Q: What are the target and the starting binder?

A: The target, possibly one domain of a clostridial Spo0A C-terminal domain-containing protein, is: MEIRTIERLIRSLGIGATYRGYRYLCYGINLCLSDEEYLLSISKLLYPTIAKEYNTTLSSVERDIRTVVQVCWDKGNKSLLQDIALHPLQNKPTASEFLDIVVAYIQHTSDINSTI

The starting antibody Fv is: VH: EVQLVESGGGLVQPGRSLRLSCAASGFTYNTLSLHWVRQVPGKGLEWVSGIFVIIDSTGYVKSVKGRFTISRDNAKNSLYLQMNSLRAEDTALYYCVKKEGSTPDEPGQYSWGQGTLVTVSS VL: DIQMTQSPSTLSASVGDRVTITCRASQSIGAKLAWYQQKPGKAPKFLIYKASNLGRGTPSRFSGSGDGTEFSLTISSLQPDDFATYYCLEYYKVPWTFGQGTKVEIK

Q: Where do they meet?

A: The heavy chain's CDR-H2 lies against target helix residues including L9, S12, L80 and T109, while CDR-H3 reaches D83. The light chain covers Q82 through H87, plus H108. All structures here are modeled, and every verdict on binding is computed rather than measured. H: and L: mark the binder's heavy and light chains, each numbered sequentially, and unprefixed residues are the target's. The parent sequence is the best design so far.

Q: What does H:I54F do in CDR-H2?

A: It scores below the parent sequence. Isoleucine nestles against L9, S12 and L80 while its backbone hydrogen-bonds to R8. Phenylalanine keeps only S12 and L80, though H:I55 now reaches Y105. The ring probably fits this spot less well than a compact, branched side chain.

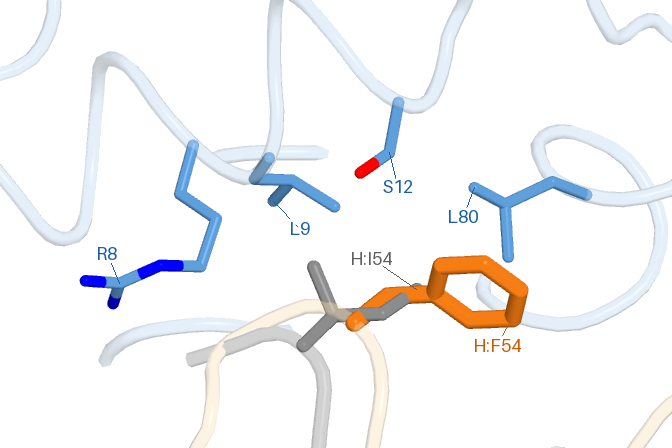
H:I54F beside R8, L9, S12 and L80, with the old side chain gray, the new one orange and target residues blue. The close-ups each come from a single predicted structure, whose polar contacts are dashed; only those that persist from model to model count as bonds in the text.

Q: And H:G59R, farther along that loop?

A: This variant underperforms in silico. Glycine has no lasting contact, whereas arginine hydrogen-bonds to the backbone of S110. H:I55 also reaches S110, and L:Y92 loses its hydrogen bond to H108. Accommodating arginine may cost more than its new bond returns.

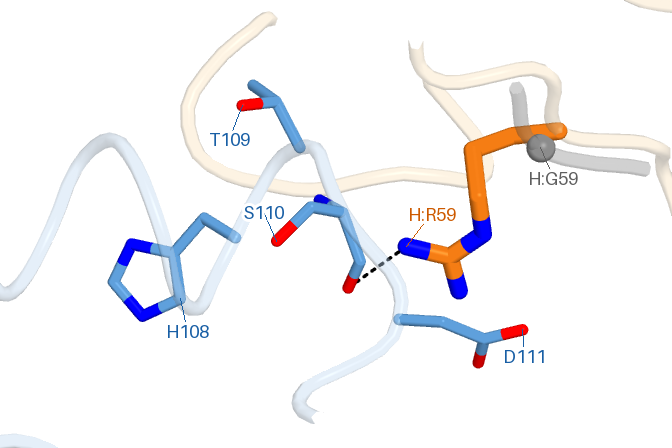
H:G59R near H108, T109, S110 and D111.

Q: What about H:F52K, H:I54L and H:I55H together?

A: The variant is a far poorer predicted binder, with no reliable placement on the target. In the parent sequence, H:F52 rests on T109, H:I54 on L9 and L80, and H:I55 on T5, L9, I106 and T109. Charged or polar replacements plausibly suit this largely nonpolar patch badly, but no single substitution can be blamed.

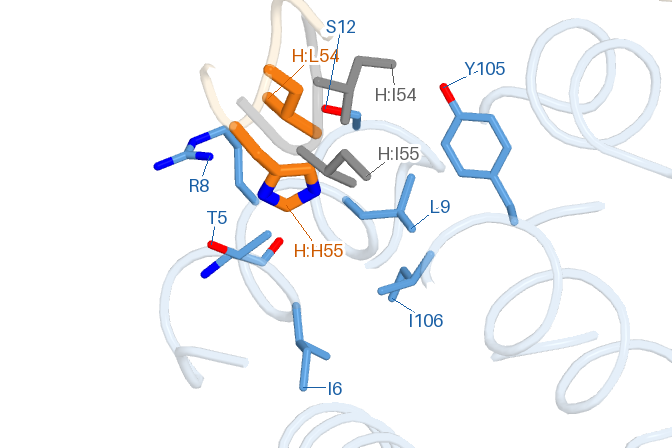
H:I55H and H:I54L laid onto the earlier pose, with T5, R8, L9, S12 and I106 among the residues drawn.

Q: How does L:Y92S fare in CDR-L3?

A: It scores below the parent sequence. Tyrosine lies against L86 and H108 and hydrogen-bonds to the latter. Serine offers only a backbone bond to H108, while H:S57 gains contact with S110. Serine is probably too short to cover this surface.

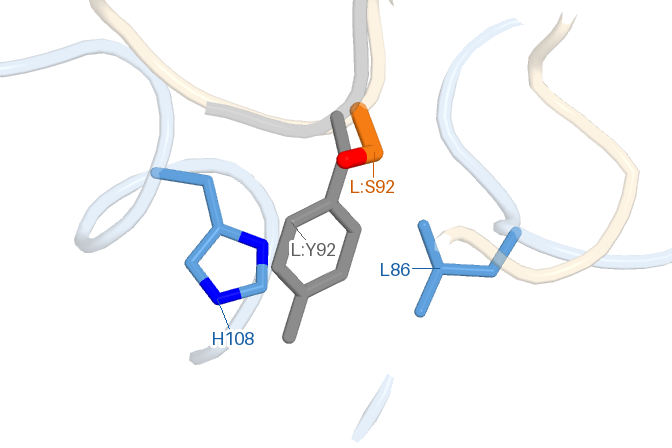
L:Y92S with L86 and H108.

Q: What happens with H:S57D in CDR-H2?

A: It underperforms badly in silico, and its position on the target becomes uncertain. Serine's hydroxyl hydrogen-bonds to the backbone of T109. Aspartate normally cannot donate such a bond, and its charge may be unwelcome near D111.

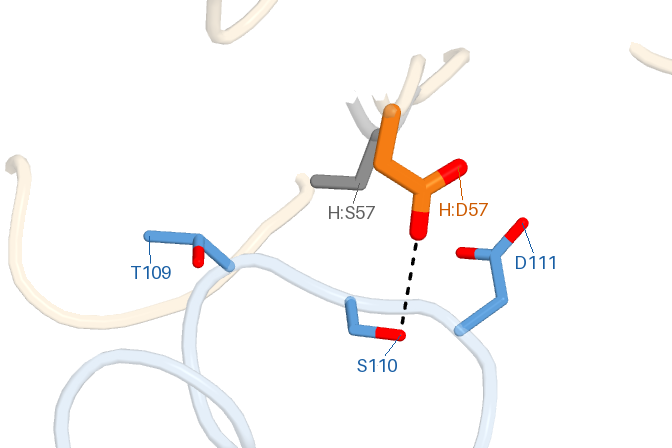
H:S57D near T109, S110 and D111.

Q: And H:S57P?

A: Proline also scores far below the parent sequence, again without a dependable binding arrangement. It has no hydroxyl for T109 and constrains the loop. Together, these results suggest a need for serine's small, hydrogen-bonding side chain.

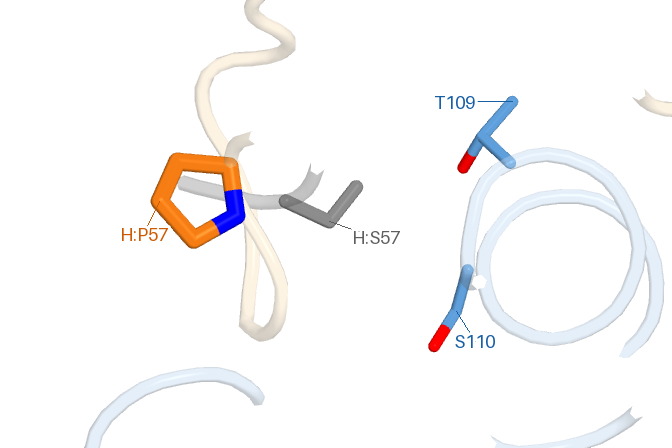
H:S57P laid onto the earlier pose, beside T109 and S110.

Q: What does H:K99Q do in CDR-H3?

A: It gives a better predicted binder and becomes the parent sequence. Lysine only grazes D83, and the uncharged glutamine has no persistent target contact, so the contacts do not explain the gain.

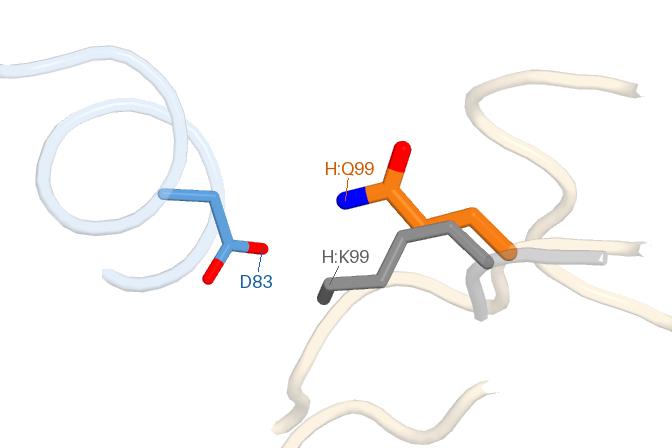
H:K99Q with D83.

Q: How about combining H:S102A, L:A31N and L:K93F?

A: The combination scores far below the parent sequence. In CDR-H3, alanine keeps the backbone bond to D83 but loses the one from serine's hydroxyl. In CDR-L1, asparagine preserves the backbone pairing with L86 and adds contact with P88. In CDR-L3, phenylalanine rests on H108 as lysine did, and elsewhere L:K50 now touches D83. Depriving D83's carboxylate of a partner is a plausible cost, though these substitutions are not separated.

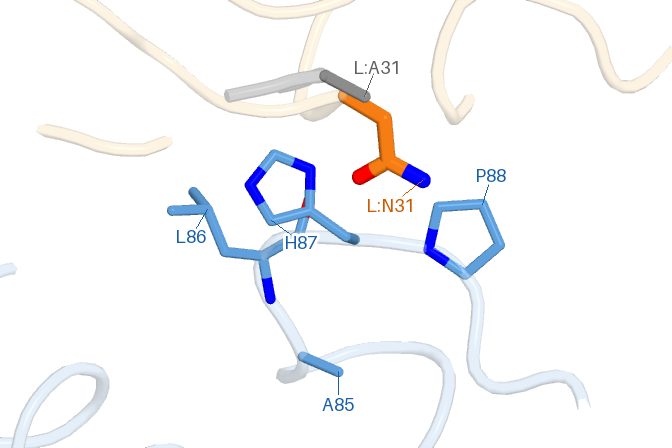
L:A31N beside A85, L86, H87 and P88.

Q: What about H:Y110W in CDR-H3?

A: It outperforms the parent sequence in silico and is carried forward. Neither aromatic residue keeps contact with the target. The larger ring might support the loop from within the antibody, but the interface offers no explanation.

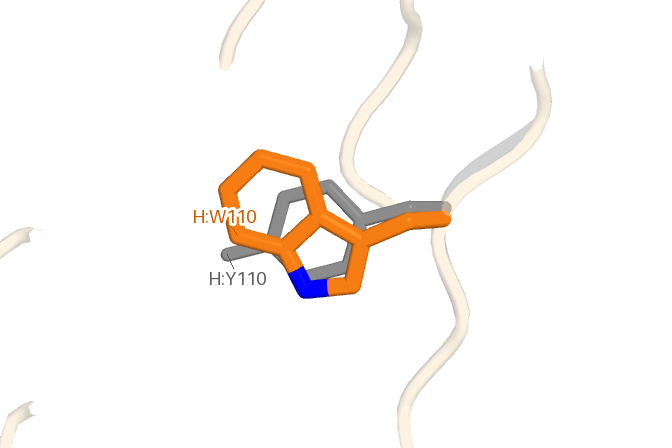
H:Y110W, with no target residue close enough to draw.

Q: And H:Y29S in CDR-H1?

A: It scores about level with the parent sequence, which stays as it is. Neither tyrosine nor serine engages the target, consistent with the ring being dispensable.

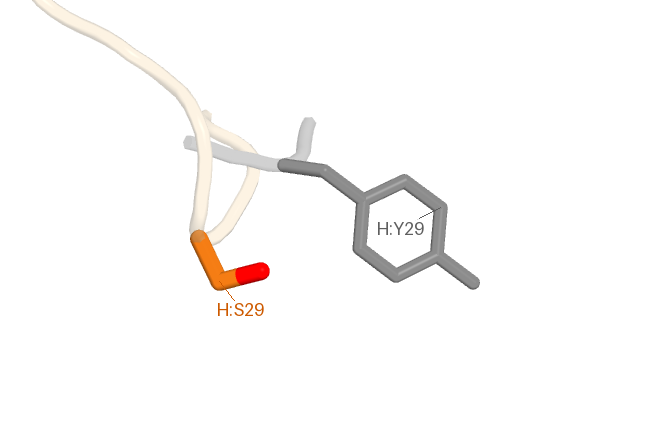
H:Y29S, with no target residue near enough to show.

Q: What does L:K32P do in CDR-L1?

A: Predicted binding is essentially unchanged, and the substitution is not kept. Lysine hydrogen-bonds to the backbones of D83 and I84 and leans on L86. Proline retains only the L86 contact, while L:Y92 gains a backbone bond to H108. Either lysine's bonds contribute little, or the adjustment compensates.

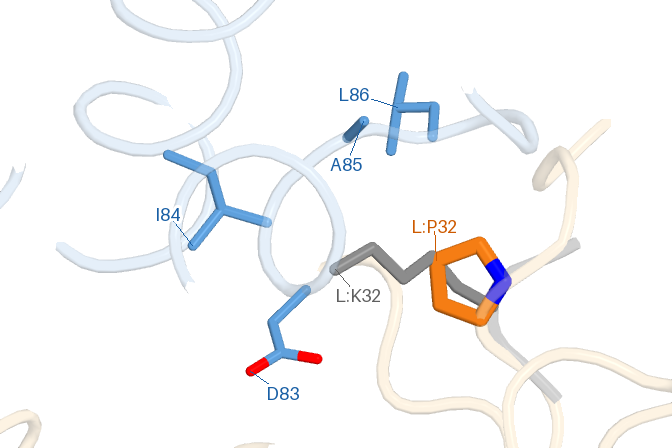
L:K32P with D83, I84, A85 and L86.

Q: What if H:Y29S is combined with H:D56G and H:G108Q?

A: This variant is a better predicted binder and becomes the parent sequence, with all three substitutions. H:S29 remains out of contact, and glycine at H:56 only brushes R8, as aspartate did. In CDR-H3, glutamine lies against D83 and hydrogen-bonds to it, where glycine offered nothing. H:I55 also gains a backbone bond to R8.

An amide suits a carboxylate, and glycine may let CDR-H2 settle differently. H:Y29S was neutral alone, which points toward the other two without telling them apart.

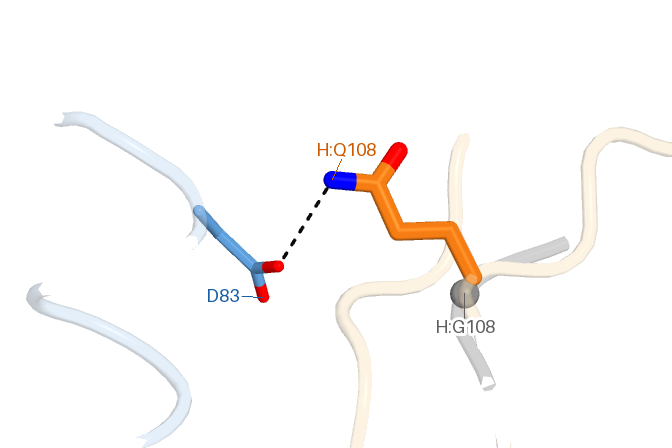
H:G108Q with D83.

Q: How does H:I55Y fare in CDR-H2?

A: It falls far below the parent sequence in silico. Isoleucine touches T5, L9 and T109, with its backbone bonded to R8. Tyrosine keeps T5 and L9 and reaches M1, I6 and I106, but gives up T109 and R8. Elsewhere, H:Q108 leaves D83 and L:A31 loses its pairing with L86, although L:K32 gains a bond to A85's backbone. The bulky ring seems to shift the whole antibody, so new local contacts come at the expense of distant ones.

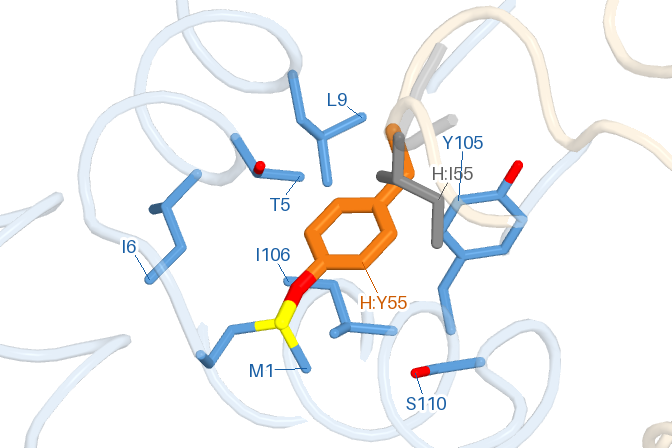
H:I55Y with M1, T5, I6, L9, Y105, I106 and S110.

Q: What about H:F52G, H:S57F and L:K93F together?

A: They make a much poorer predicted binder that cannot be placed with confidence. The substitutions remove the ring resting on T109, replace the serine that bonds to T109 and touches S110, and alter a neighbor of H108. The result agrees with the other H:S57 variants, but any of the three could contribute.

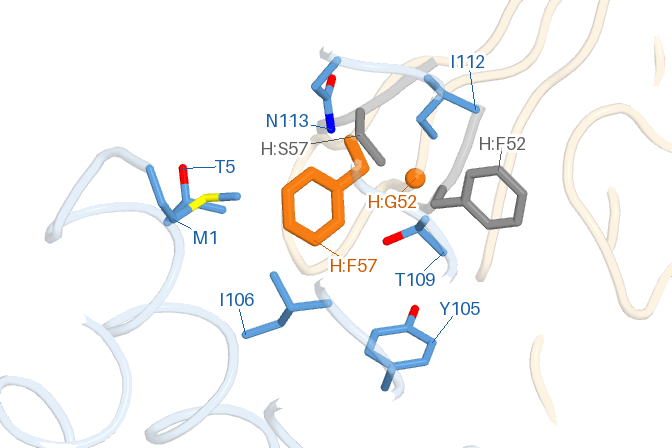
H:S57F and H:F52G, with T5, Y105, I106 and T109 among the residues drawn.

Q: And L:Y92K in CDR-L3?

A: It performs about the same in silico, so the parent sequence stands. Tyrosine's backbone and side-chain bonds to H108 disappear, but lysine still lies against L86 and H108. Its long hydrocarbon stem apparently supplies the coverage serine lacked.

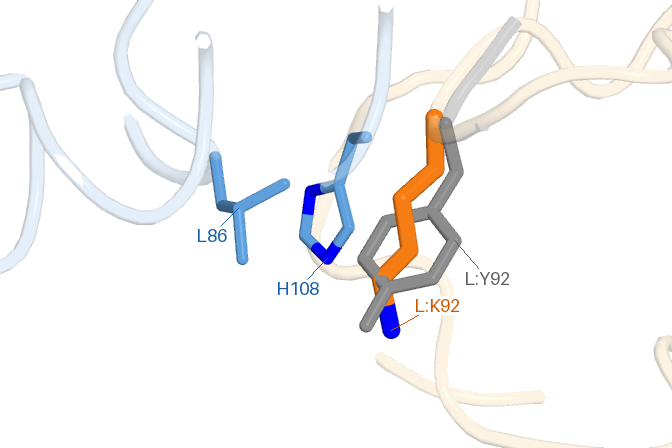
L:Y92K with L86 and H108.

Q: What does L:Y92F do?

A: It scores on a par with the parent sequence and is not adopted. Phenylalanine also covers L86 and H108 without either hydrogen bond. Across serine, lysine and phenylalanine, reach appears to matter more than hydrogen bonding.

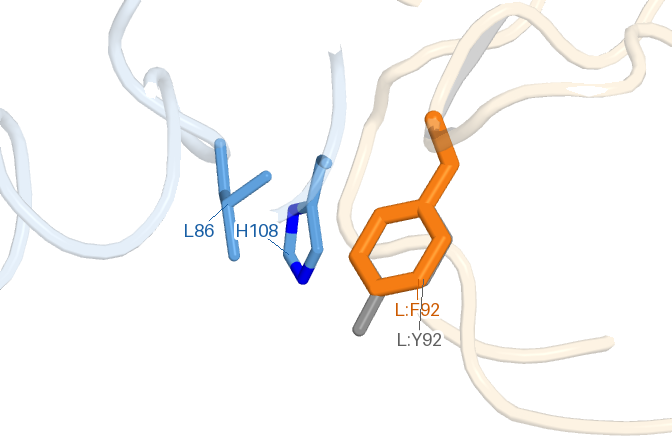
L:Y92F with L86 and H108.

Q: Which design comes out best overall?

A: The one carrying H:Y29S, H:D56G, H:K99Q, H:G108Q and H:Y110W. It is a far better predicted binder than the start, with a confidently modeled interface. Its sequence is: VH: EVQLVESGGGLVQPGRSLRLSCAASGFTSNTLSLHWVRQVPGKGLEWVSGIFVIIGSTGYVKSVKGRFTISRDNAKNSLYLQMNSLRAEDTALYYCVKQEGSTPDEPQQWSWGQGTLVTVSS VL: DIQMTQSPSTLSASVGDRVTITCRASQSIGAKLAWYQQKPGKAPKFLIYKASNLGRGTPSRFSGSGDGTEFSLTISSLQPDDFATYYCLEYYKVPWTFGQGTKVEIK

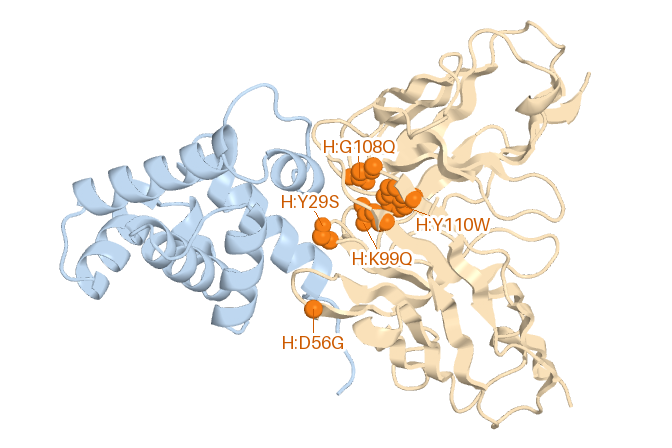
The whole final complex, target pale blue and binder pale orange, with side chains that differ from the start as orange spheres.

Q: What does this target want from a binder?

A: The predictions favor compact, branched hydrophobic residues at H:54 and H:55 against the patch around L9, and serine at H:57 for the backbone of T109. They also support keeping H:F52 beside T109 and hydrogen-bond donors at H:102 and H:108 for D83, though those positions change only in combinations.

On the light chain, they favor a long or aromatic side chain at L:92 across L86 and H108, while L:32 tolerates proline. The best design also retains backbone pairings from L:A31 to L86 and from L:V94 to H108. H:Q99 and H:W110 improve predicted binding without steady target contact.

The predictions disfavor phenylalanine at H:54, tyrosine at H:55, aspartate or proline at H:57, arginine at H:59, and shrinking L:92 to serine.